Biochemist: What surface does this minibinder cover on its target, a CinA family protein from a Lentisphaerota bacterium? Here are the sequences.

Target: MYEELLTLLQAKSYKLAAAESCTGGLVSAAITDIAGISQVYAGSITAYENSVKMNLLQVPESVLLQHGAVSEECAQAMALGAARALQSQVAVSTTGIAGPTGAVPGKPVGTVCMGYCINGKVFSETGYFAGSRSQVRAAAVEHLLKKLIVLLKEGL

Starting binder: GKVLVYYMKGFDEFSEKKQARIRRKALERFRKEHGAPAENLSEDDVIVYDSEEPNVDLDLDDD

Co-folded model of the target and the binder:
């Protein structure tokens, strides 16, 4: 499904990293399902608590205080932090509300913010995913990696 | 940006007209259910992936 990711990263001599919160390691699992990905994959940080986001990914405390962990601002900081910590040109991130609880006003269950860092340029999305906790997590992983492929094809 | 993402079996085999209707219905359902998060979404922000493991059943005839 994601074999194209290896080809795209190799063509630019890019390394890939990930930072995960709500997906809990599923992004890393999907990446490592790709045969040969060790040539371009640096690794991942699972940053479930805010202290881990701050300490390992250098997410500013002000971002967490002003916008919360489930925010595009936090997702961008996580992706940039992963790229720096793991010395990669490319990084992706997830932070969200997989459910069944945890909704807050304006952020229903299924809200997942996704970050993308490519050569220091950061992008983000807020995704709304339907279904159970496991379906939300799986859907976020698939969309994240499909979007990354699109961004890499755009020559970034 | 914001995206609304669904998985639906056989979506890629539907006509463009049916695909557009499904996206519109999905957006209308999301707006009704959640209000404020949907205010800045349009039909172009709705992504439906074809999947054997659907997470929603959005049929134009399903009311």
């Amino acid at each position: 499904m994601y074999e194209e990711l290896l080809t795209l990263l190799q063509a630019k001599s890019y390394k890939l990293a990930a930072a995960e919160s709500c997906t809990g390691g599923l992004v890393s699992a999907a990446i490592t399902d790709i045969a040969g990905i060790s040539q371009v994959y640096a690794g991942s940080i699972t940053a479930y608590e805010n202290s881990v986001k701050m300490n390992l990914l250098q997410v500013p405390e002000s971002v967490l205080l002003q916008h919360g962990a489930v925010s595009e601002e936090c997702a961008q900081a996580m992706a940039l932090g992963a790229a720096r910590a793991l010395q990669s040109q490319v990084a992706v991130s997830t932070t969200g509300i997989a459910g069944p609880t945890g909704a807050v006003p304006g952020k229903p269950v299924g809200t997942v913010c996704m970050g993308y860092c490519i050569n220091g340029k950061v992008f983000s999305e807020t995704g709304y995913f339907a279904g159970s906790r496991s379906q939300v997590r799986a859907a976020a992983v698939e969309h994240l990696l499909k979007k990354l492929i699109v961004l890499l094809k755009e020559g970034l | 940006g914001k995206v609304l993402v669904y998985y639906m079996k056989g979506f890629d085999e539907f006509s463009e007209k049916k695909q557009a209707r499904i996206r519109r219905k999905a957006l209308e359902r999301f707006r009704k259910e959640h209000g404020a998060p949907a205010e800045n979404l349009s039909e172009d922000d709705v992504i439906v992936y074809d999947s054997e493991e659907p997470n929603v059943d959005l049929d134009l005839d399903d009311d």

Structural biologist: It covers an exposed strand edge, the neighbouring helix and nearby loops. The binder's first strand pairs with the backbone of target Thr126 and Tyr128, while other binder residues reach the helix from Gln135 to Lys146. These structures and the binding effects, however believable, are all computed rather than measured.

Biochemist: Is N55D a gain-of-affinity substitution?

Structural biologist: No, predicted affinity is about unchanged. Binder loop residue Asn55 hydrogen-bonds to the backbone of target Ala130 and packs against Ala130 and Gln135. Aspartate only grazes Gln135, and binder Pro54 loses its hydrogen bond to that residue. These losses apparently cost little, but the starting sequence remains the working design.

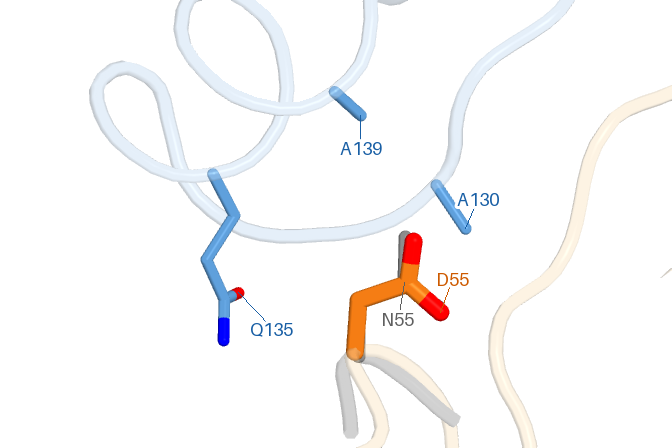
N55D near target Ala130, Gln135 and Ala139, with the old side chain gray, the new one orange and target residues blue. Dashes in these pictures mark polar contacts in a single prediction; a bond that most other predictions lack is treated as absent in the text.

Biochemist: How does L41I stack up against the working design?

Structural biologist: Roughly level in predicted binding, so leucine stays. Both hydrophobic isomers rest against target Tyr128 from this binder loop, suggesting that the branching matters little.

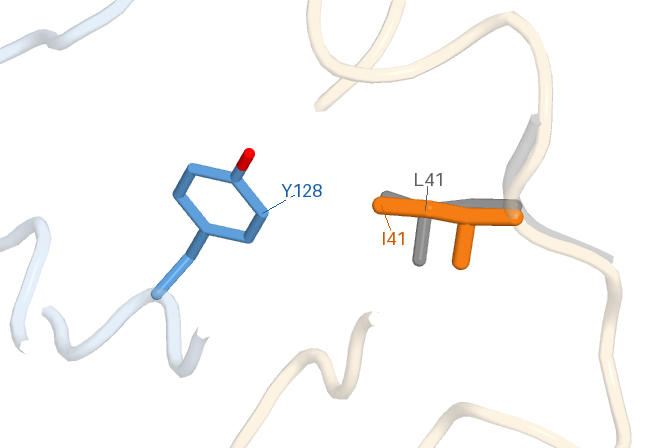
L41I beside target Tyr128.

Biochemist: What verdict would you give Y49I?

Structural biologist: Unfavourable; predicted binding drops sharply. Tyr49, on the binder's second strand, hydrogen-bonds to target His143 and lies against His143 and Lys146. Isoleucine, shorter and lacking a hydroxyl, only brushes target Glu142, and binder Pro54's hydrogen bond also disappears. Hydrophobicity alone seems insufficient here.

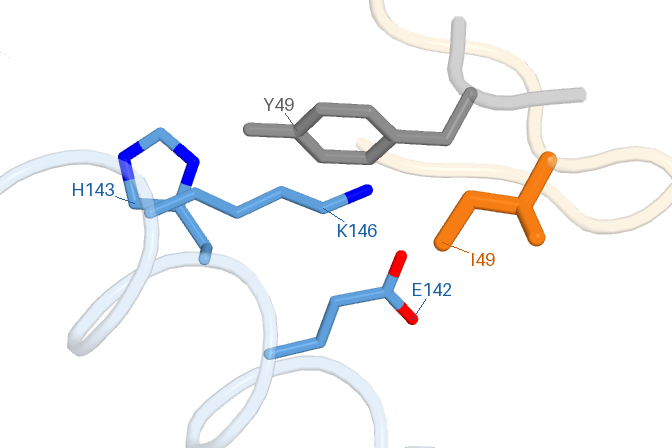
Y49I with target Glu142, His143 and Lys146.

Biochemist: Does Y7L undermine what the working design already does well?

Structural biologist: No, it builds on it, with better predicted binding. Tyr7, on the binder's first strand, packs against target Ala139 and Glu142 and hydrogen-bonds to both, through the backbone for Ala139. Leucine keeps only the Ala139 packing. A nonpolar side chain may suit that alanine better, since hydrogen bonds must repay the cost of shedding water. Y7L joins the working design.

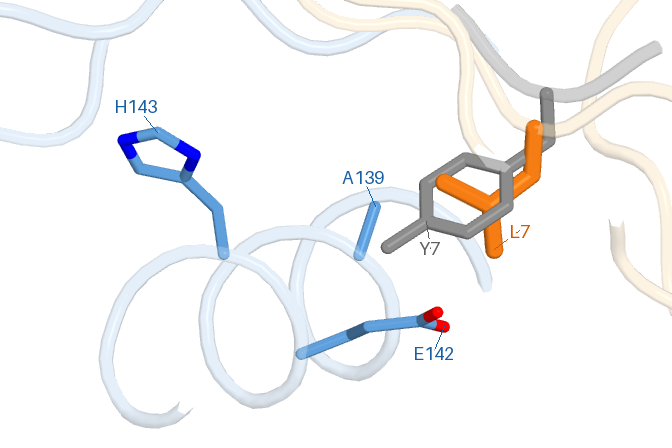
Y7L facing target Ala139, Glu142 and His143.

Biochemist: Does D61N gain affinity?

Structural biologist: No, computed affinity hardly moves. Neither side chain makes a lasting target contact from this loop near the binder's C-terminus, which probably explains why removing the charge does so little. Asp61 stays.

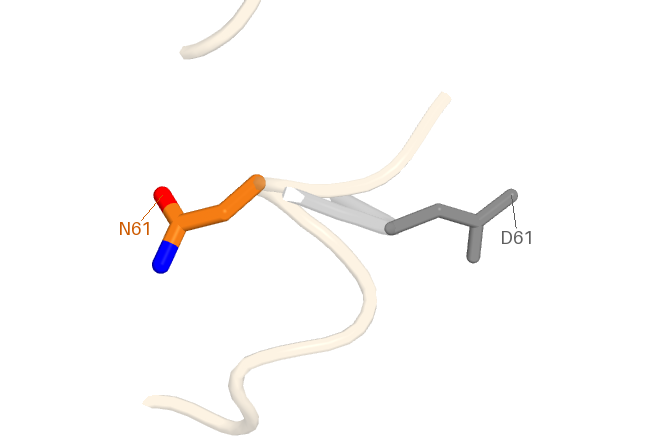
D61N, with the old binder laid onto the new pose and no target residue near enough to draw.

Biochemist: How does the L7M+N55S variant compare with the working design?

Structural biologist: It falls behind in predicted binding. Methionine packs against target Ala139 as leucine does, while serine loses the hydrogen bond to target Ala130 and only skims Ala130, Gly131 and Gln135. Binder Val5 gains a backbone bond with Ala130 but leaves target His143, and binder Val3 leaves target Glu125. Either substitution could be responsible, and neither is kept.

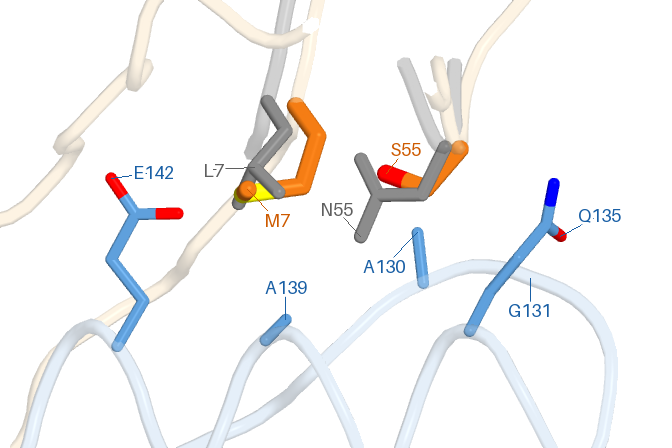
L7M+N55S with target Ala130, Gly131, Gln135, Ala139 and Glu142.

Biochemist: What is the verdict on L41R+N55Y?

Structural biologist: Unfavourable, with a large predicted loss. Arginine still packs against target Tyr128, but tyrosine gives up the Ala130 contacts and scarcely reaches Gln135. Binder Pro37 also loses target Tyr128, and binder Val3 loses Glu125. The new charge or the bulky ring might disturb the fit, but this variant cannot separate them.

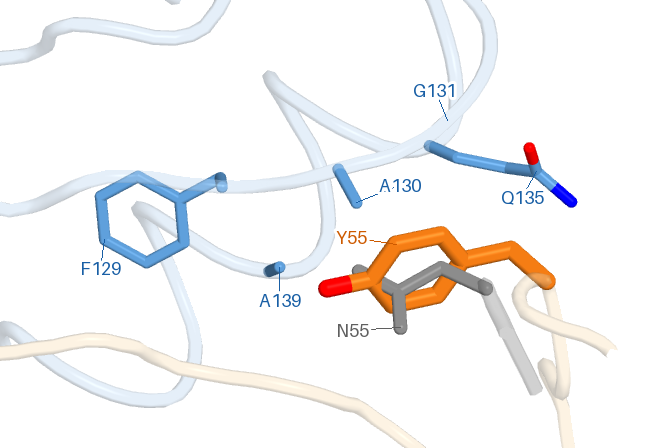
The N55Y substitution with target Phe129, Ala130, Gly131, Gln135 and Ala139.

Biochemist: Does V5Y undermine the working design's hold on the target?

Structural biologist: Yes, it is predicted to bind far worse. Binder Val5 pairs with the backbone of target Tyr128 and tucks against Phe129 and His143. With tyrosine, no reliable bound arrangement emerges, so its contacts are unknown. My inference is that the ring cannot fit where the strands meet.

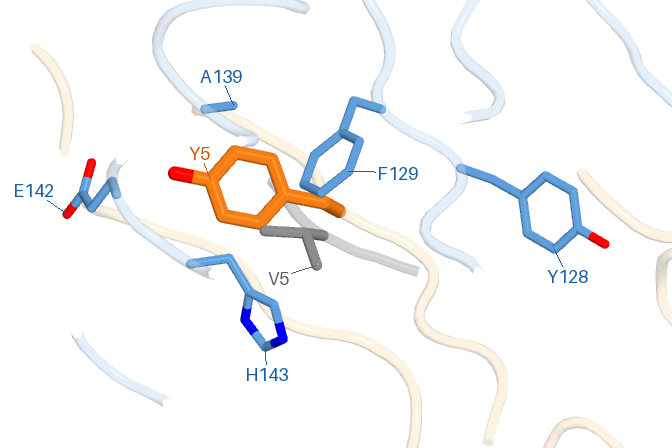
V5Y with target Tyr128, Phe129, Ala139, Glu142 and His143.

Biochemist: Is P37A+N40G a gain-of-affinity pair?

Structural biologist: Yes, predicted affinity improves, and both enter the working design. Pro37, in the binder's first helix, touches target Gly106 and Tyr128. Alanine instead packs against Pro108 and Tyr128, and its backbone hydrogen-bonds to Tyr128. Loop position 40 makes no persistent target contact as asparagine or glycine. Removing proline's ring and adding a flexible glycine may let this segment settle better, though neither can take the credit alone.

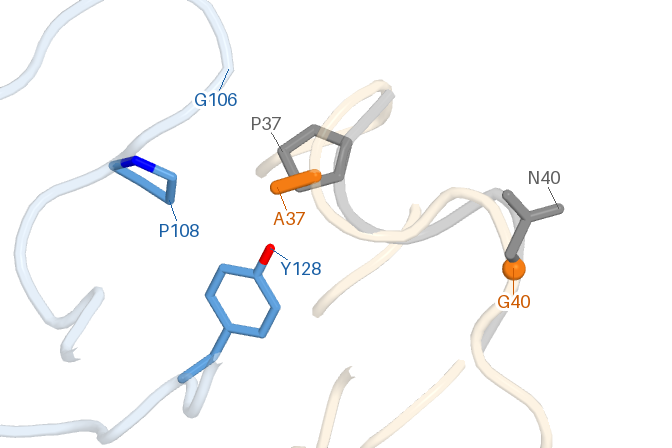
P37A+N40G near target Gly106, Pro108 and Tyr128.

Biochemist: Where does K2R stand against the working design?

Structural biologist: About level in the predictions, so lysine stays. Both long, positive side chains lie against target Tyr128 from the binder's first strand. Binder Ala37's hydrogen bond to Tyr128 disappears, which suggests that bond is not essential.

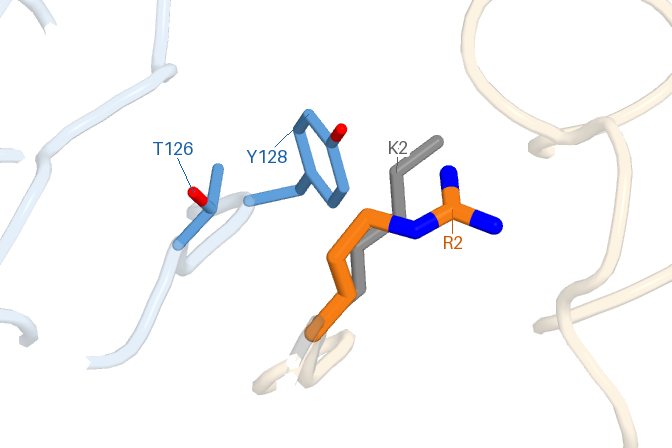
K2R beside target Thr126 and Tyr128.

Biochemist: How would you judge V3S+N55S?

Structural biologist: Unfavourable; modelled binding goes down. Binder Ser3 keeps the backbone pairing with target Thr126 and Tyr128 but loses valine's packing against Glu125 and His143. Ser55 loses asparagine's Ala130 contacts and is barely within reach of Gln135. Binder Val5 gains a backbone bond with Ala130, while Ala37 loses its bond to Tyr128. Reduced packing could explain the decline, but the two effects are entangled.

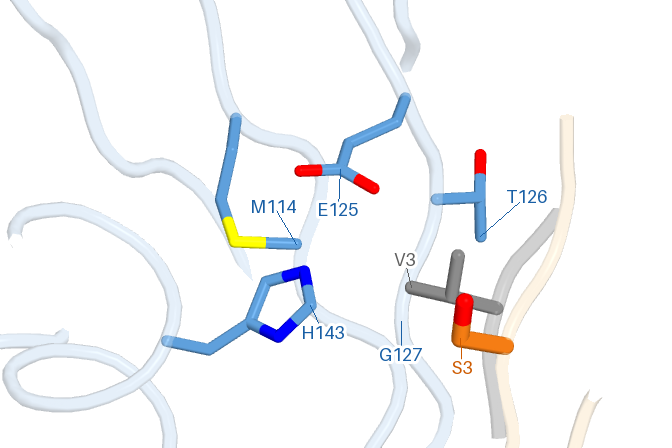
The V3S substitution with target Met114, Glu125, Thr126, Gly127 and His143.

Biochemist: Does A36E undercut the working design?

Structural biologist: No, it keeps pace in predicted binding. Ala36, in the binder's first helix, has no regular target contact, whereas glutamate reaches target Gly106. Touching a glycine, which offers no complementary charge, seems to add little. Alanine stays.

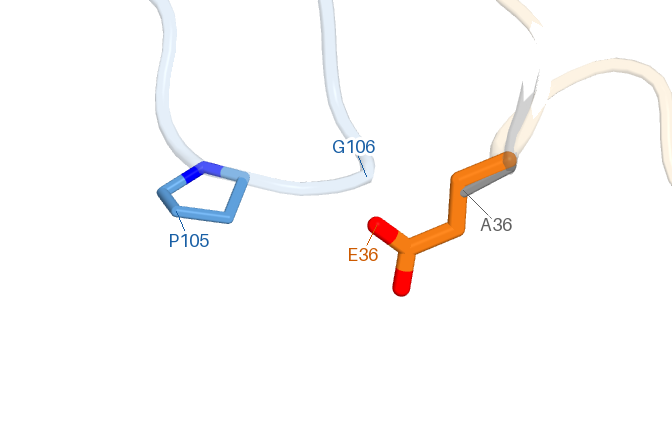
A36E near target Pro105 and Gly106.

Biochemist: Does Y49N raise affinity?

Structural biologist: No, it greatly reduces predicted affinity. Binder Tyr49 now packs against target Glu142, His143 and Lys146 and hydrogen-bonds to His143. Asparagine only grazes Glu142 and Lys146. With isoleucine also faring badly, the position appears to need tyrosine's reach and broad ring, perhaps with its hydroxyl.

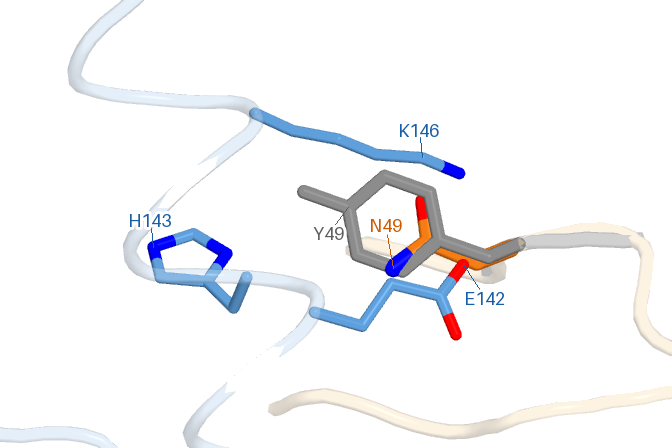
Y49N with target Glu142, His143 and Lys146.

Biochemist: How does L7Y measure up to the working design?

Structural biologist: Behind it in computed binding, so leucine stays. Restoring tyrosine keeps the packing on target Ala139 and adds packing and a hydrogen bond to Glu142, while binder Tyr49 loses its Glu142 contact. This agrees with Y7L: an extra hydrogen bond need not help.

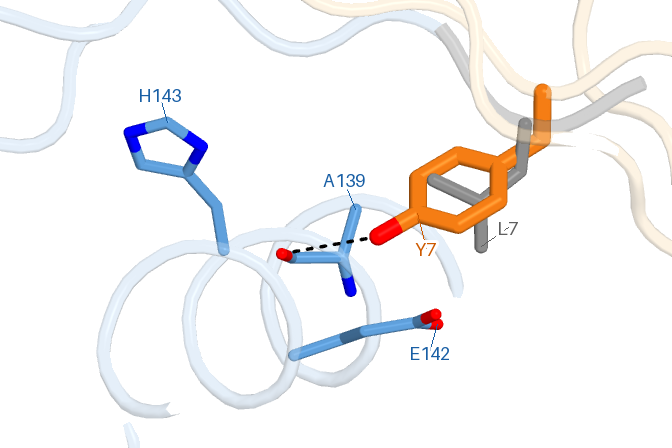
L7Y facing target Ala139, Glu142 and His143.

Biochemist: What verdict does K2R+N55S get?

Structural biologist: Unfavourable; expected binding falls. Arginine keeps the packing against target Tyr128, while serine again loses Ala130 and only brushes Gln135. Binder Val5 gains its backbone bond with Ala130, and Ala37 loses its bond to Tyr128. Since K2R alone is neutral, serine is the likely cause. Yet aspartate loses similar contacts at little cost, so the contacts do not fully explain this.

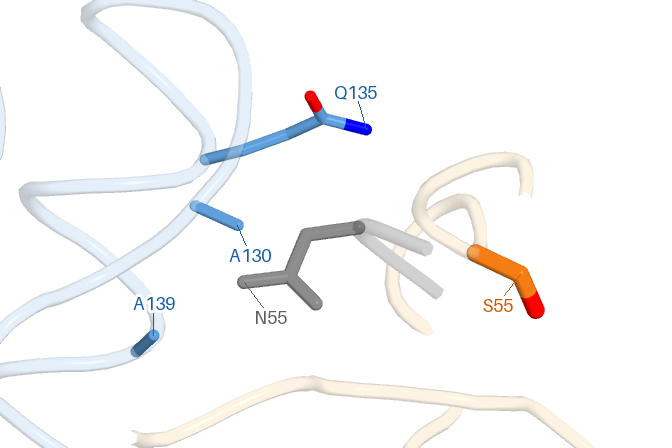
The N55S substitution with target Ala130, Gln135 and Ala139.

Biochemist: Does L7F undermine what the working design does well?

Structural biologist: No, predicted binding keeps pace, and leucine is retained. Phenylalanine packs against target Glu142 as well as Ala139, while binder Val3 loses target His143 and Tyr49 loses Glu142. Since this ring is tolerated, tyrosine's drawback is probably its hydroxyl rather than its size.

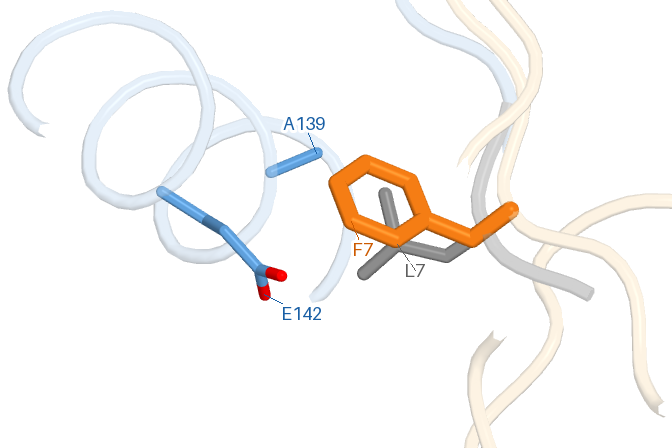
L7F beside target Ala139 and Glu142.

Biochemist: Which design comes out best overall?

Structural biologist: The one carrying Y7L+P37A+N40G. It is predicted to bind far better than the start, and its modelled interface is high in confidence.

Final binder: GKVLVYLMKGFDEFSEKKQARIRRKALERFRKEHGAAAEGLSEDDVIVYDSEEPNVDLDLDDD

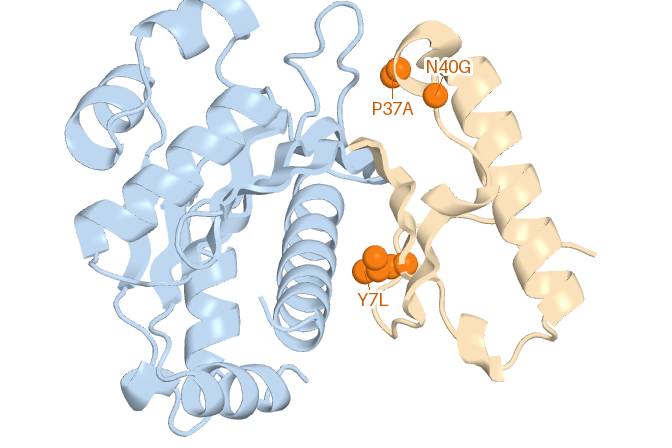
The whole final complex, with the target pale blue, the binder pale orange and side chains that differ from the start as orange spheres.

Biochemist: So what does this target want from a binder?

Structural biologist: The predictions favour a strand paired with target Thr126 and Tyr128, with compact valines at binder positions 3 and 5. Against the target helix, they favour leucine or phenylalanine at binder position 7 and tyrosine at 49. Target Tyr128 gathers packing from binder Lys2, Leu4, Phe30 and Ala37, the last favoured together with Gly40. Binder position 55 does best with asparagine, or with aspartate where it is tried. The predictions argue against tyrosine at binder positions 5 and 7, isoleucine or asparagine at 49, probably serine at 55, and the L41R+N55Y pair.